Editing a nanobody against a YbjN domain-containing protein

The target is a YbjN domain-containing protein from Micromonosporaceae: MAPLSVQGITTALDDRGDRYYVDEDGTVGGQWGKGMLTFDRMGEQGEILHVRVVAQRRLPADRLMEAYAFCNAWNHDKLLPKAYVHDTGQGDLILAGDITTDLEHGVAAPQLGVLLHAAIVTSAQFADEVADLP

The starting nanobody, numbered sequentially along its chain: QVQLVESGGGLVQAGGSLRLSCAASGSITRFNTMGWYRQAPGKQRELVAAINTFGLTDYADSVKGRFTISRDNAKNTVYLQMNSLKPGDTAVYYCNLNQVKRGKFIDYWGQGTQVTVSS

Predicted complex (target, then binder):
């Protein structure tokens, strides 16, 4: 068991053979399917793993009810990620998903690998389904 | 703090071409999407094209096959090549950068550049 760290995240991605980048503030991210994923450490001590997917496809604002219905159905039928709509206020909608895990007591490397695998697979599926909307 | 500077707008005859550029400067994460939006008088702003830092694109149906978005990540600059322009493409074109920083979506907008397509 070790505290959640950027190196723990990048090691897990290396073990998967995934391509990723690390930003200057320690955010890890990349492209999976038609979604951009970021892996952040949040909380006062960086103990919270926060994974976000942003679907590449945006919807026009006049499809708001369809976007809400899609996210509601997703959240009803799927365990991960928690889906939502971000209205930019400028004529388009961003569909996104979040996974937040409290690792206050640390995490073993195999357990972190399982968490990232589930986050990546479900988040990529979410973004791909957004891309396939009519 | 991010600043966006558009260039390349102007007047062109129908069937012509224009190339828009937008350079972003400031506190830009590696995990962002840049794009072009347009707004004609009396209409709502609409997405034209977007591209993320990894090169994945999205286009409005009305411009597919005619417009091409690209970016130079080293310069944080996005380009819109507009071919086969129609009078209906007349609008102010706005550059946008959206990034997620510490769990929040942050949008930045340029001042806009006028594109006018005459028949």
């Amino acid at each position: 068991m070790a505290p959640l760290s950027v190196q723990g995240i990048t090691t897990a991605l290396d073990d998967r053979g995934d391509r990723y980048y690390v930003d200057e503030d320690g955010t890890v991210g990349g492209q999976w399917g038609k979604g951009m994923l970021t892996f952040d450490r949040m909380g006062e001590q960086g103990e919270i793993l926060h994974v976000r997917v942003v679907a590449q496809r945006r919807l026009p604002a006049d499809r708001l009810m369809e976007a809400y219905a899609f996210c509601n159905a997703w959240n009803h039928d799927k365990l991960l990620p928690k889906a939502y709509v971000h209205d930019t206020g400028q004529g388009d909608l961003i569909l996104a998903g979040d996974i937040t895990t409290d690792l206050e007591h640390g995490v073993a490397a195999p357990q972190l690998g399982v968490l990232l695998h589930a986050a990546i697979v479900t988040s990529a599926q979410f973004a791909d389904e957004v891309a396939d909307l009519p | 703090q991010v600043q966006l500077v558009e260039s390349g707008g102007g007047l062109v005859q129908a069937g012509g071409s224009l190339r828009l550029s937008c350079a972003a400067s400031g506190s830009i994460t590696r995990f962002n999407t840049m794009g072009w939006y347009r707004q004609a008088p009396g209409k709502q702003r609409e997405l034209v094209a977007a591209i993320n830092t990894f090169g994945l694109t999205d286009y409005a149906d009305s411009v597919k096959g005619r417009f091409t978005i690209s970016r130079d990540n080293a310069k944080n600059t996005v380009y819109l090549q507009m071919n086969s322009l129609k009078p209906g493409d007349t609008a102010v074109y706005y550059c946008n950068l959206n990034q997620v920083k510490r769990g929040k979506f942050i949008d930045y907008w340029g001042q806009g550049t006028q594109v006018t397509v005459s028949s």

All structures and binding effects described here are predicted by computer, not measured in a laboratory.

Q: What does threonine in place of the binder's Gly103, in CDR3, do?

A: The mutant ranks about level with its parent, the starting design, which is kept. Glycine's backbone hydrogen bond to target Arg52 gives way to a threonine contact with target Met42, and binder Phe105 loses touch with Arg52. The gain and losses may cancel.

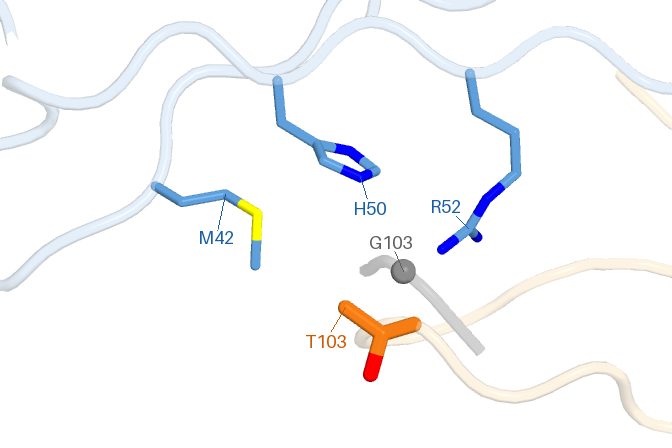
Threonine (new side chain, orange) in place of Gly103 (old residue, gray), with target Met42, His50 and Arg52 in blue. These views use one predicted model apiece and draw its polar contacts as dashes; only those that persist from model to model count as bonds in the text.

Q: What about isoleucine in place of Arg30 in CDR1?

A: The ranking is essentially unchanged, and the parent stays. Isoleucine rests against target Tyr21 and Asp23 as arginine does, though the backbone hydrogen bond to Asp23 goes, along with binder Val100's contact with target Arg52. A positive charge seems dispensable here.

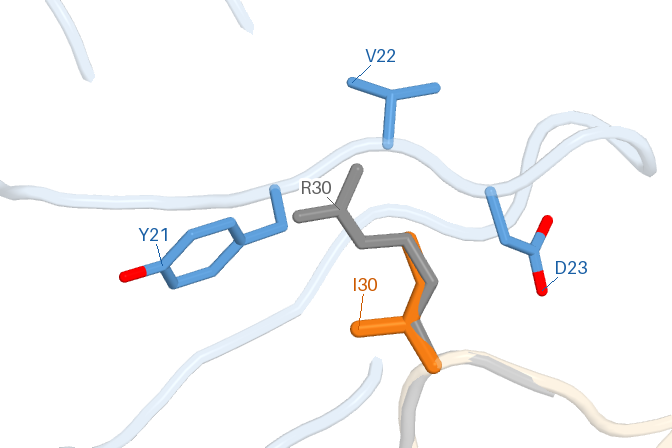
Isoleucine in place of Arg30, with target Tyr21, Val22 and Asp23.

Q: How does the binder fare with leucine in place of both Phe31 and Phe105, plus histidine in place of Arg102?

A: It ranks worse. Both phenylalanines lie across target strands. In CDR1, Leu31 keeps target Tyr21, Gly29 and Met36 but loses Asp23, Thr27, Val28 and Thr38. In CDR3, Leu105 keeps target Arg52, Val54 and His86 but loses Tyr84, Ile94 and Ala96. Position 102 only grazes target Met42 either way. The reduced coverage probably matters, though the edits' effects cannot be separated.

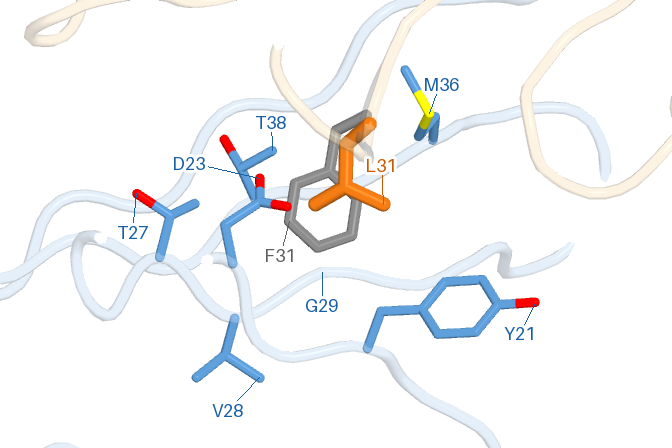
Leucine in place of Phe31, with target Tyr21, Asp23, Gly29, Met36 and Thr38.

Q: What follows from histidine in place of both Phe54 and Leu56 in CDR2, with threonine in place of Asp107 in CDR3?

A: This mutant ranks far worse, and its position on the target cannot be reliably predicted. In the parent, Phe54 meets target Tyr21, Gly30, Gln31 and Met36, Leu56 meets target Gln31, Lys34 and Gln56, and Asp107 skims target His86 and Thr88. Making the hydrophobic CDR2 pair more polar is a possible cause.

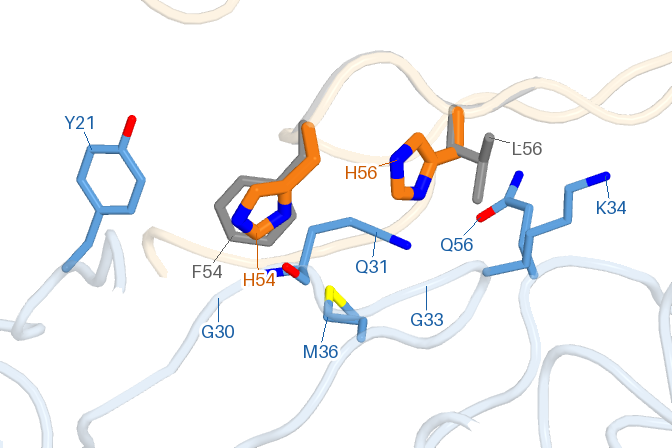
Histidines in place of Phe54 and Leu56, overlaid on the parent's pose, with target Tyr21, Gln31, Lys34, Met36 and Gln56.

Q: And glutamate in place of Asn52 in CDR2?

A: It ranks worse than the parent. Asparagine hydrogen-bonds to target Gln31 and Gln56, whereas glutamate only brushes target Gly35, Met36 and Gln56. Binder Thr57 gains a backbone hydrogen bond to Gln56, but the longer, charged side chain seems a poor substitute for an amide that can both donate and accept hydrogen bonds.

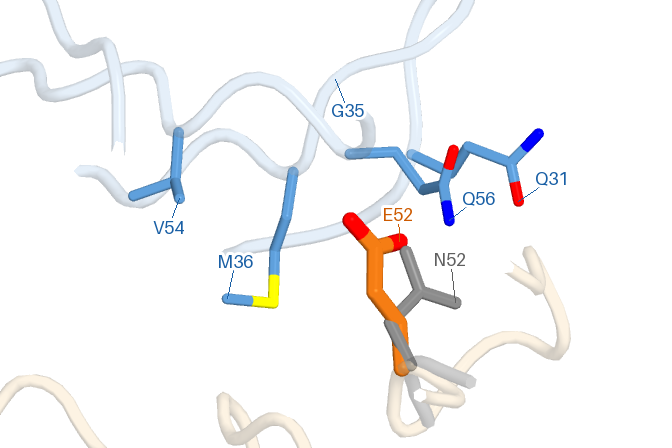
Glutamate in place of Asn52, with target Gln31, Gly35, Met36 and Gln56.

Q: How does methionine in place of the binder's Phe31 compare?

A: The parent ranks better. Methionine reaches target Asp23, Gly29 and Met36 but gives up Tyr21, Thr27, Val28 and Thr38, and binder Asp58, Val100 and Phe105 also lose contacts. Hydrophobicity alone appears insufficient: a flat ring covers this stretch of strands more fully than a flexible chain.

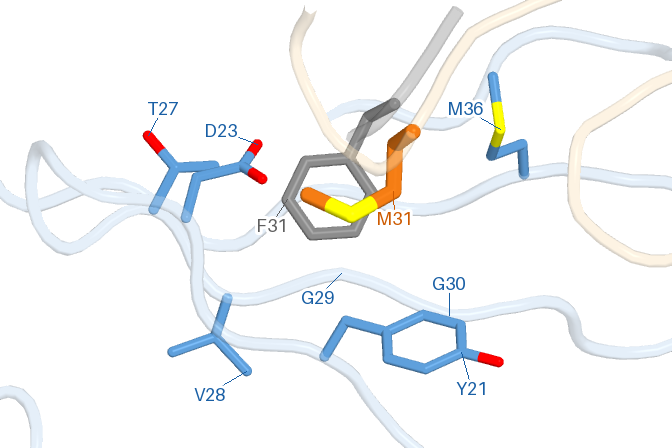
Methionine in place of Phe31, with target Tyr21, Asp23, Thr27, Gly29 and Met36.

Q: What happens with tyrosine in place of Thr57 in CDR2 and asparagine in place of Arg102 in CDR3?

A: The pair ranks worse. Position 57 stays at the fringe of target Gln56, and position 102 loses its faint contact with target Met42, which explains little. The cost may be indirect, since binder Asp58 loses its contact with target Arg57 and its hydrogen bond to the backbone of target Arg58, although binder Leu47 now reaches Arg58.

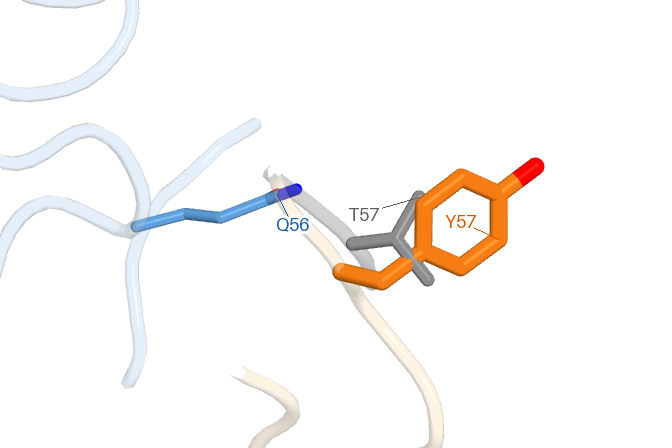
Tyrosine in place of Thr57, with target Gln56.

Q: Where do tyrosine in place of Thr29 and glutamate in place of Phe105 leave the binder?

A: They leave it ranking worse. Glu105 trades the ring's broad contacts for a hydrogen bond to target Tyr84. In CDR1, position 29 loses its light touch on target Asp23, and Arg30 its backbone bond to that residue. New hydrogen bonds, from binder Asn96 to target Arg58 and binder Asp107 to target His86, apparently cannot compensate. A charge probably sits poorly by target Val54, Ile94 and Ala96.

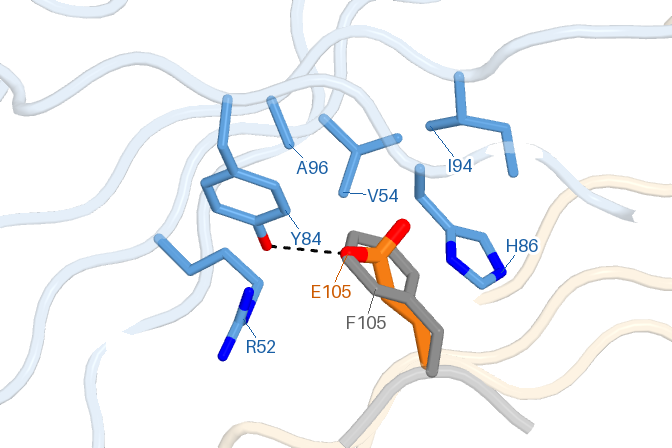
Glutamate in place of Phe105, with target Val54, Tyr84, His86, Ile94 and Ala96.

Q: What if the binder has asparagine in place of Phe31, isoleucine in place of Leu56 and proline in place of Asp107?

A: It ranks far worse, with no dependable model of the complex from which to read contacts. Losing the Phe31 ring is a plausible cause, given the methionine result. Branching beside the backbone at 56, which bonds to target Gln56 in the parent, or a stiffened CDR3 could also contribute.

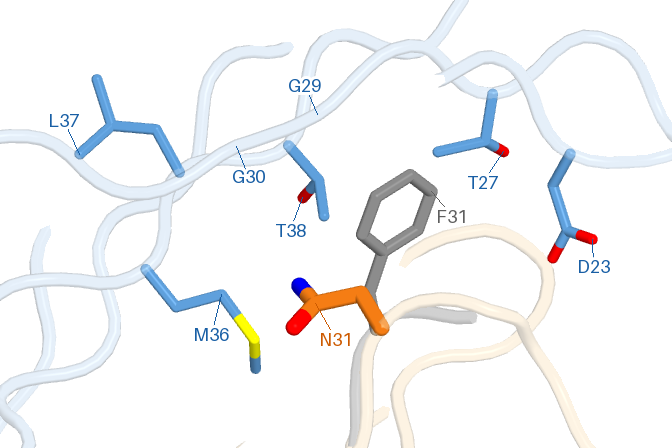
Asparagine in place of Phe31, overlaid on the parent's pose, with target Asp23, Thr27, Gly29, Met36 and Thr38.

Q: What does histidine in place of the binder's Phe54 do alone?

A: The mutant ranks worse. Histidine retains target Tyr21, Gly30 and Gln31 but loses Met36, and binder Asp58 no longer bonds to the backbone of target Arg58. The larger, nonpolar ring probably suits the methionine better. The drop is smaller than when positions 56 and 107 also change, suggesting those edits add a cost.

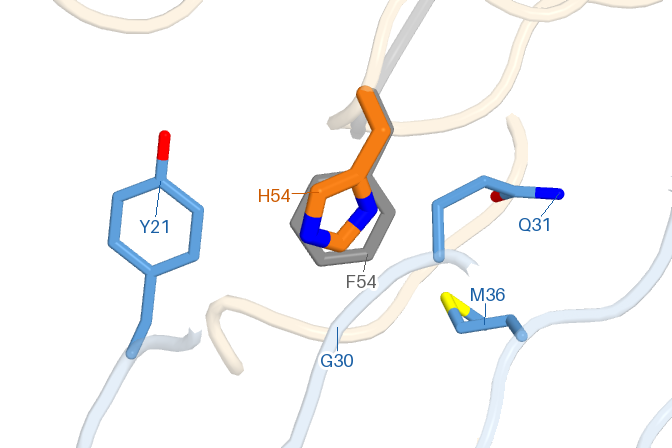
Histidine in place of Phe54, with target Tyr21, Gly30, Gln31 and Met36.

Q: How about a binder with tryptophan in place of Asn32, glutamine in place of Thr57 and tyrosine in place of Phe105?

A: This combination ranks worse. Positions 32 and 57 still only graze target Met36 and Gln56, respectively. Tyr105 keeps much of the old footprint but loses target Tyr84 and Ala96, while binder Asn52 and Asp58 also lose packing. The added hydroxyl may fit poorly, but it is not tested alone.

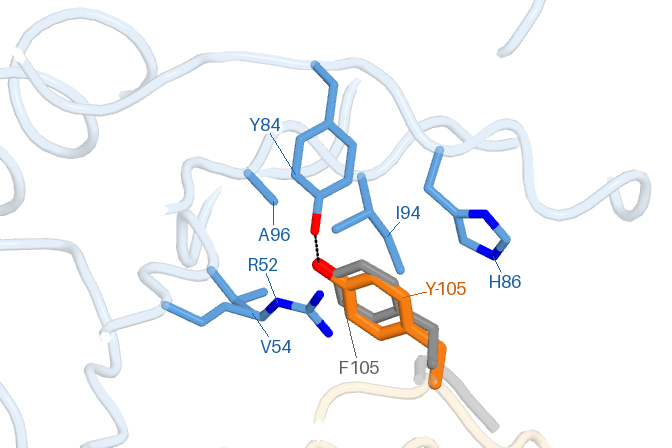
Tyrosine in place of Phe105, with target Val54, Tyr84, His86, Ile94 and Ala96.

Q: What is the effect of serine in place of the binder's Phe105?

A: The result ranks far worse. Serine scarcely reaches target Arg52 and leaves the rest of the ring's patch behind. Over in CDR2, Asn52 and Leu56 lose their hydrogen bonds to target Gln56. Such wide effects from a single edit suggest that Phe105 anchors the interface.

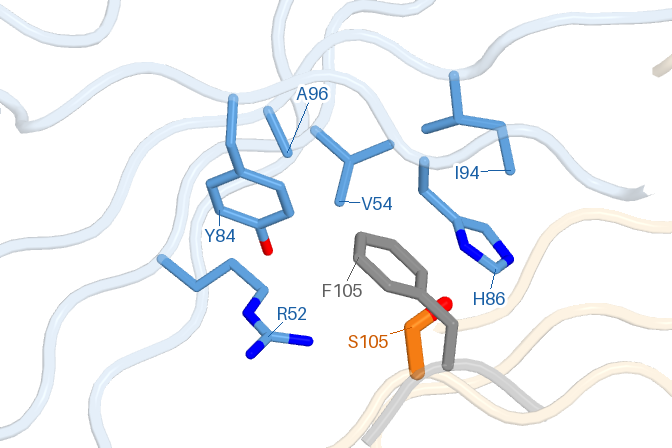
Serine in place of Phe105, with target Arg52, Val54, Tyr84, His86 and Ile94.

Q: What comes of proline in place of Thr53 and alanine in place of Leu56 in CDR2, with leucine in place of Gly103 in CDR3?

A: The mutant ranks better and becomes the parent. Pro53 settles against target Met36, which threonine only brushes. Leu103 exchanges glycine's backbone bond to target Arg52 for contacts with target Met42 and His50. Ala56 still touches target Gln56 but loses the backbone bond to it and the contacts with target Gln31 and Lys34. Elsewhere, binder Leu47 gains target Arg58, while binder Asn52 and Phe105 let go of target Gln56 and Arg52, respectively. New nonpolar packing may outweigh the losses, but no single edit can be credited.

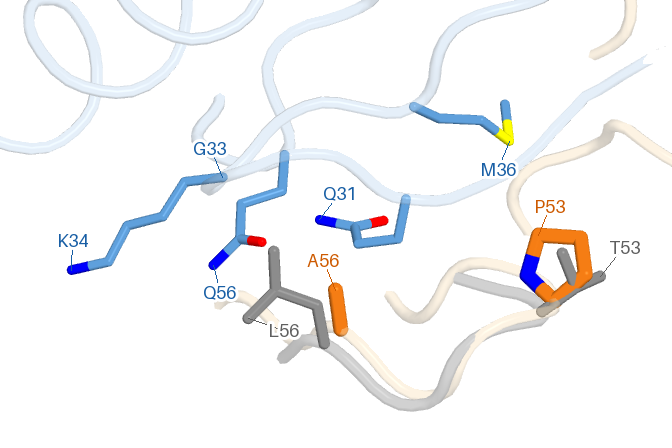
Alanine in place of Leu56 and proline in place of Thr53, with target Gln31, Lys34, Met36 and Gln56.

Q: What does isoleucine in place of Thr33 in CDR1 do?

A: It ranks better than the new parent and is carried forward. Threonine lies just within reach of target Met36 and Arg58, whereas isoleucine presses against Met36. Replacing a hydroxyl with hydrocarbon likely suits that nonpolar neighbour. Binder Leu103 also gains a backbone hydrogen bond to target Arg52.

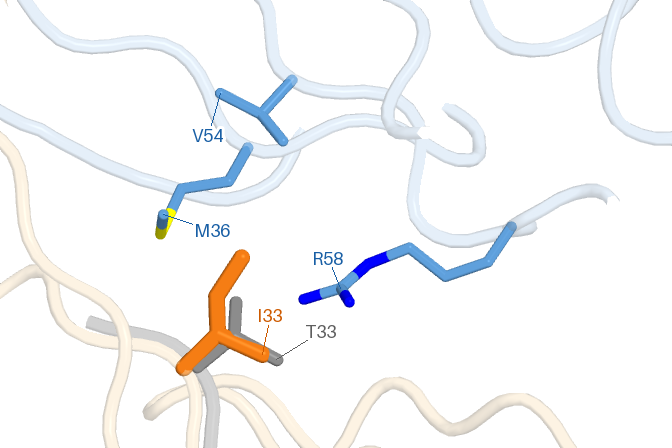
Isoleucine in place of Thr33, with target Met36, Val54 and Arg58.

Q: And tyrosine in place of Asp58 in CDR2, with histidine in place of Asp107 in CDR3?

A: Together they rank better, and both are kept. Tyr58 gives up aspartate's hydrogen bond to the backbone of target Arg58 but lies against both target Arg57 and Arg58, and aromatic rings often pair well with arginine. Where Asp107 has no consistent contact in this parent, His107 hydrogen-bonds to target His86 and touches Thr88. Binder Val100 gains target Met36 and Val54, and binder Lys101 forms a salt bridge with target Asp25. Hydrogen bonds from binder Tyr37 to target Arg58 and binder Leu103 to target Arg52 disappear. Either edit, or both, could be responsible for the gain.

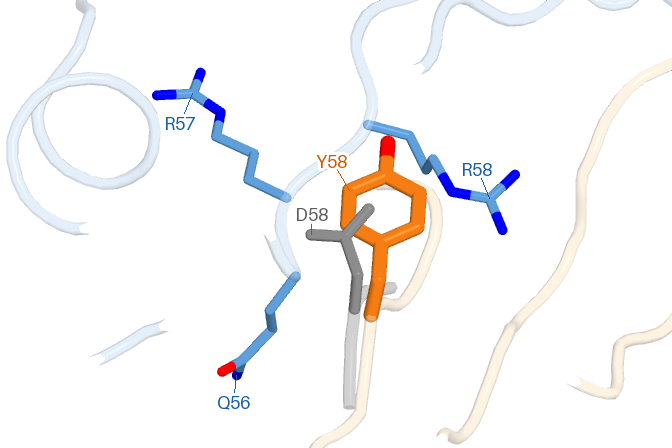
Tyrosine in place of Asp58, with target Gln56, Arg57 and Arg58.

The best design carries Ile33, Pro53, Ala56, Tyr58, Leu103 and His107. It ranks far better than the start, and its interface is predicted with confidence.

Its sequence: QVQLVESGGGLVQAGGSLRLSCAASGSITRFNIMGWYRQAPGKQRELVAAINPFGATYYADSVKGRFTISRDNAKNTVYLQMNSLKPGDTAVYYCNLNQVKRLKFIHYWGQGTQVTVSS

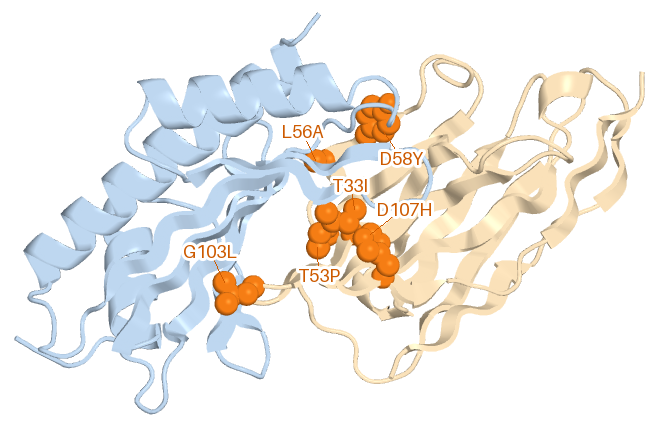
The whole final complex, with the target pale blue, the binder pale orange and side chains that differ from the start as orange spheres.

Q: What does this target want from a binder?

A: The predictions favor phenylalanines at binder positions 31, 54 and 105, laid across the target's strands. The first two cover the area around target Tyr21 and Met36, and the third the patch around target Val54, Tyr84, His86 and Ile94. They also favor a neutral amide at binder position 52, bonded to target Gln31, and nonpolar isoleucine at 33, against target Met36.

Other preferences are supported only in groups. One is binder Pro53 and Leu103, against the target's methionines, together with a small Ala56. The other is binder Tyr58, against the target's arginines, together with His107 by target His86.

The predictions argue against smaller or more polar replacements for the phenylalanines, especially serine at 105, and against glutamate at 52. A lost hydrogen bond need not rule out an edit, as the favored design gives some up while gaining packing around its aromatic anchors.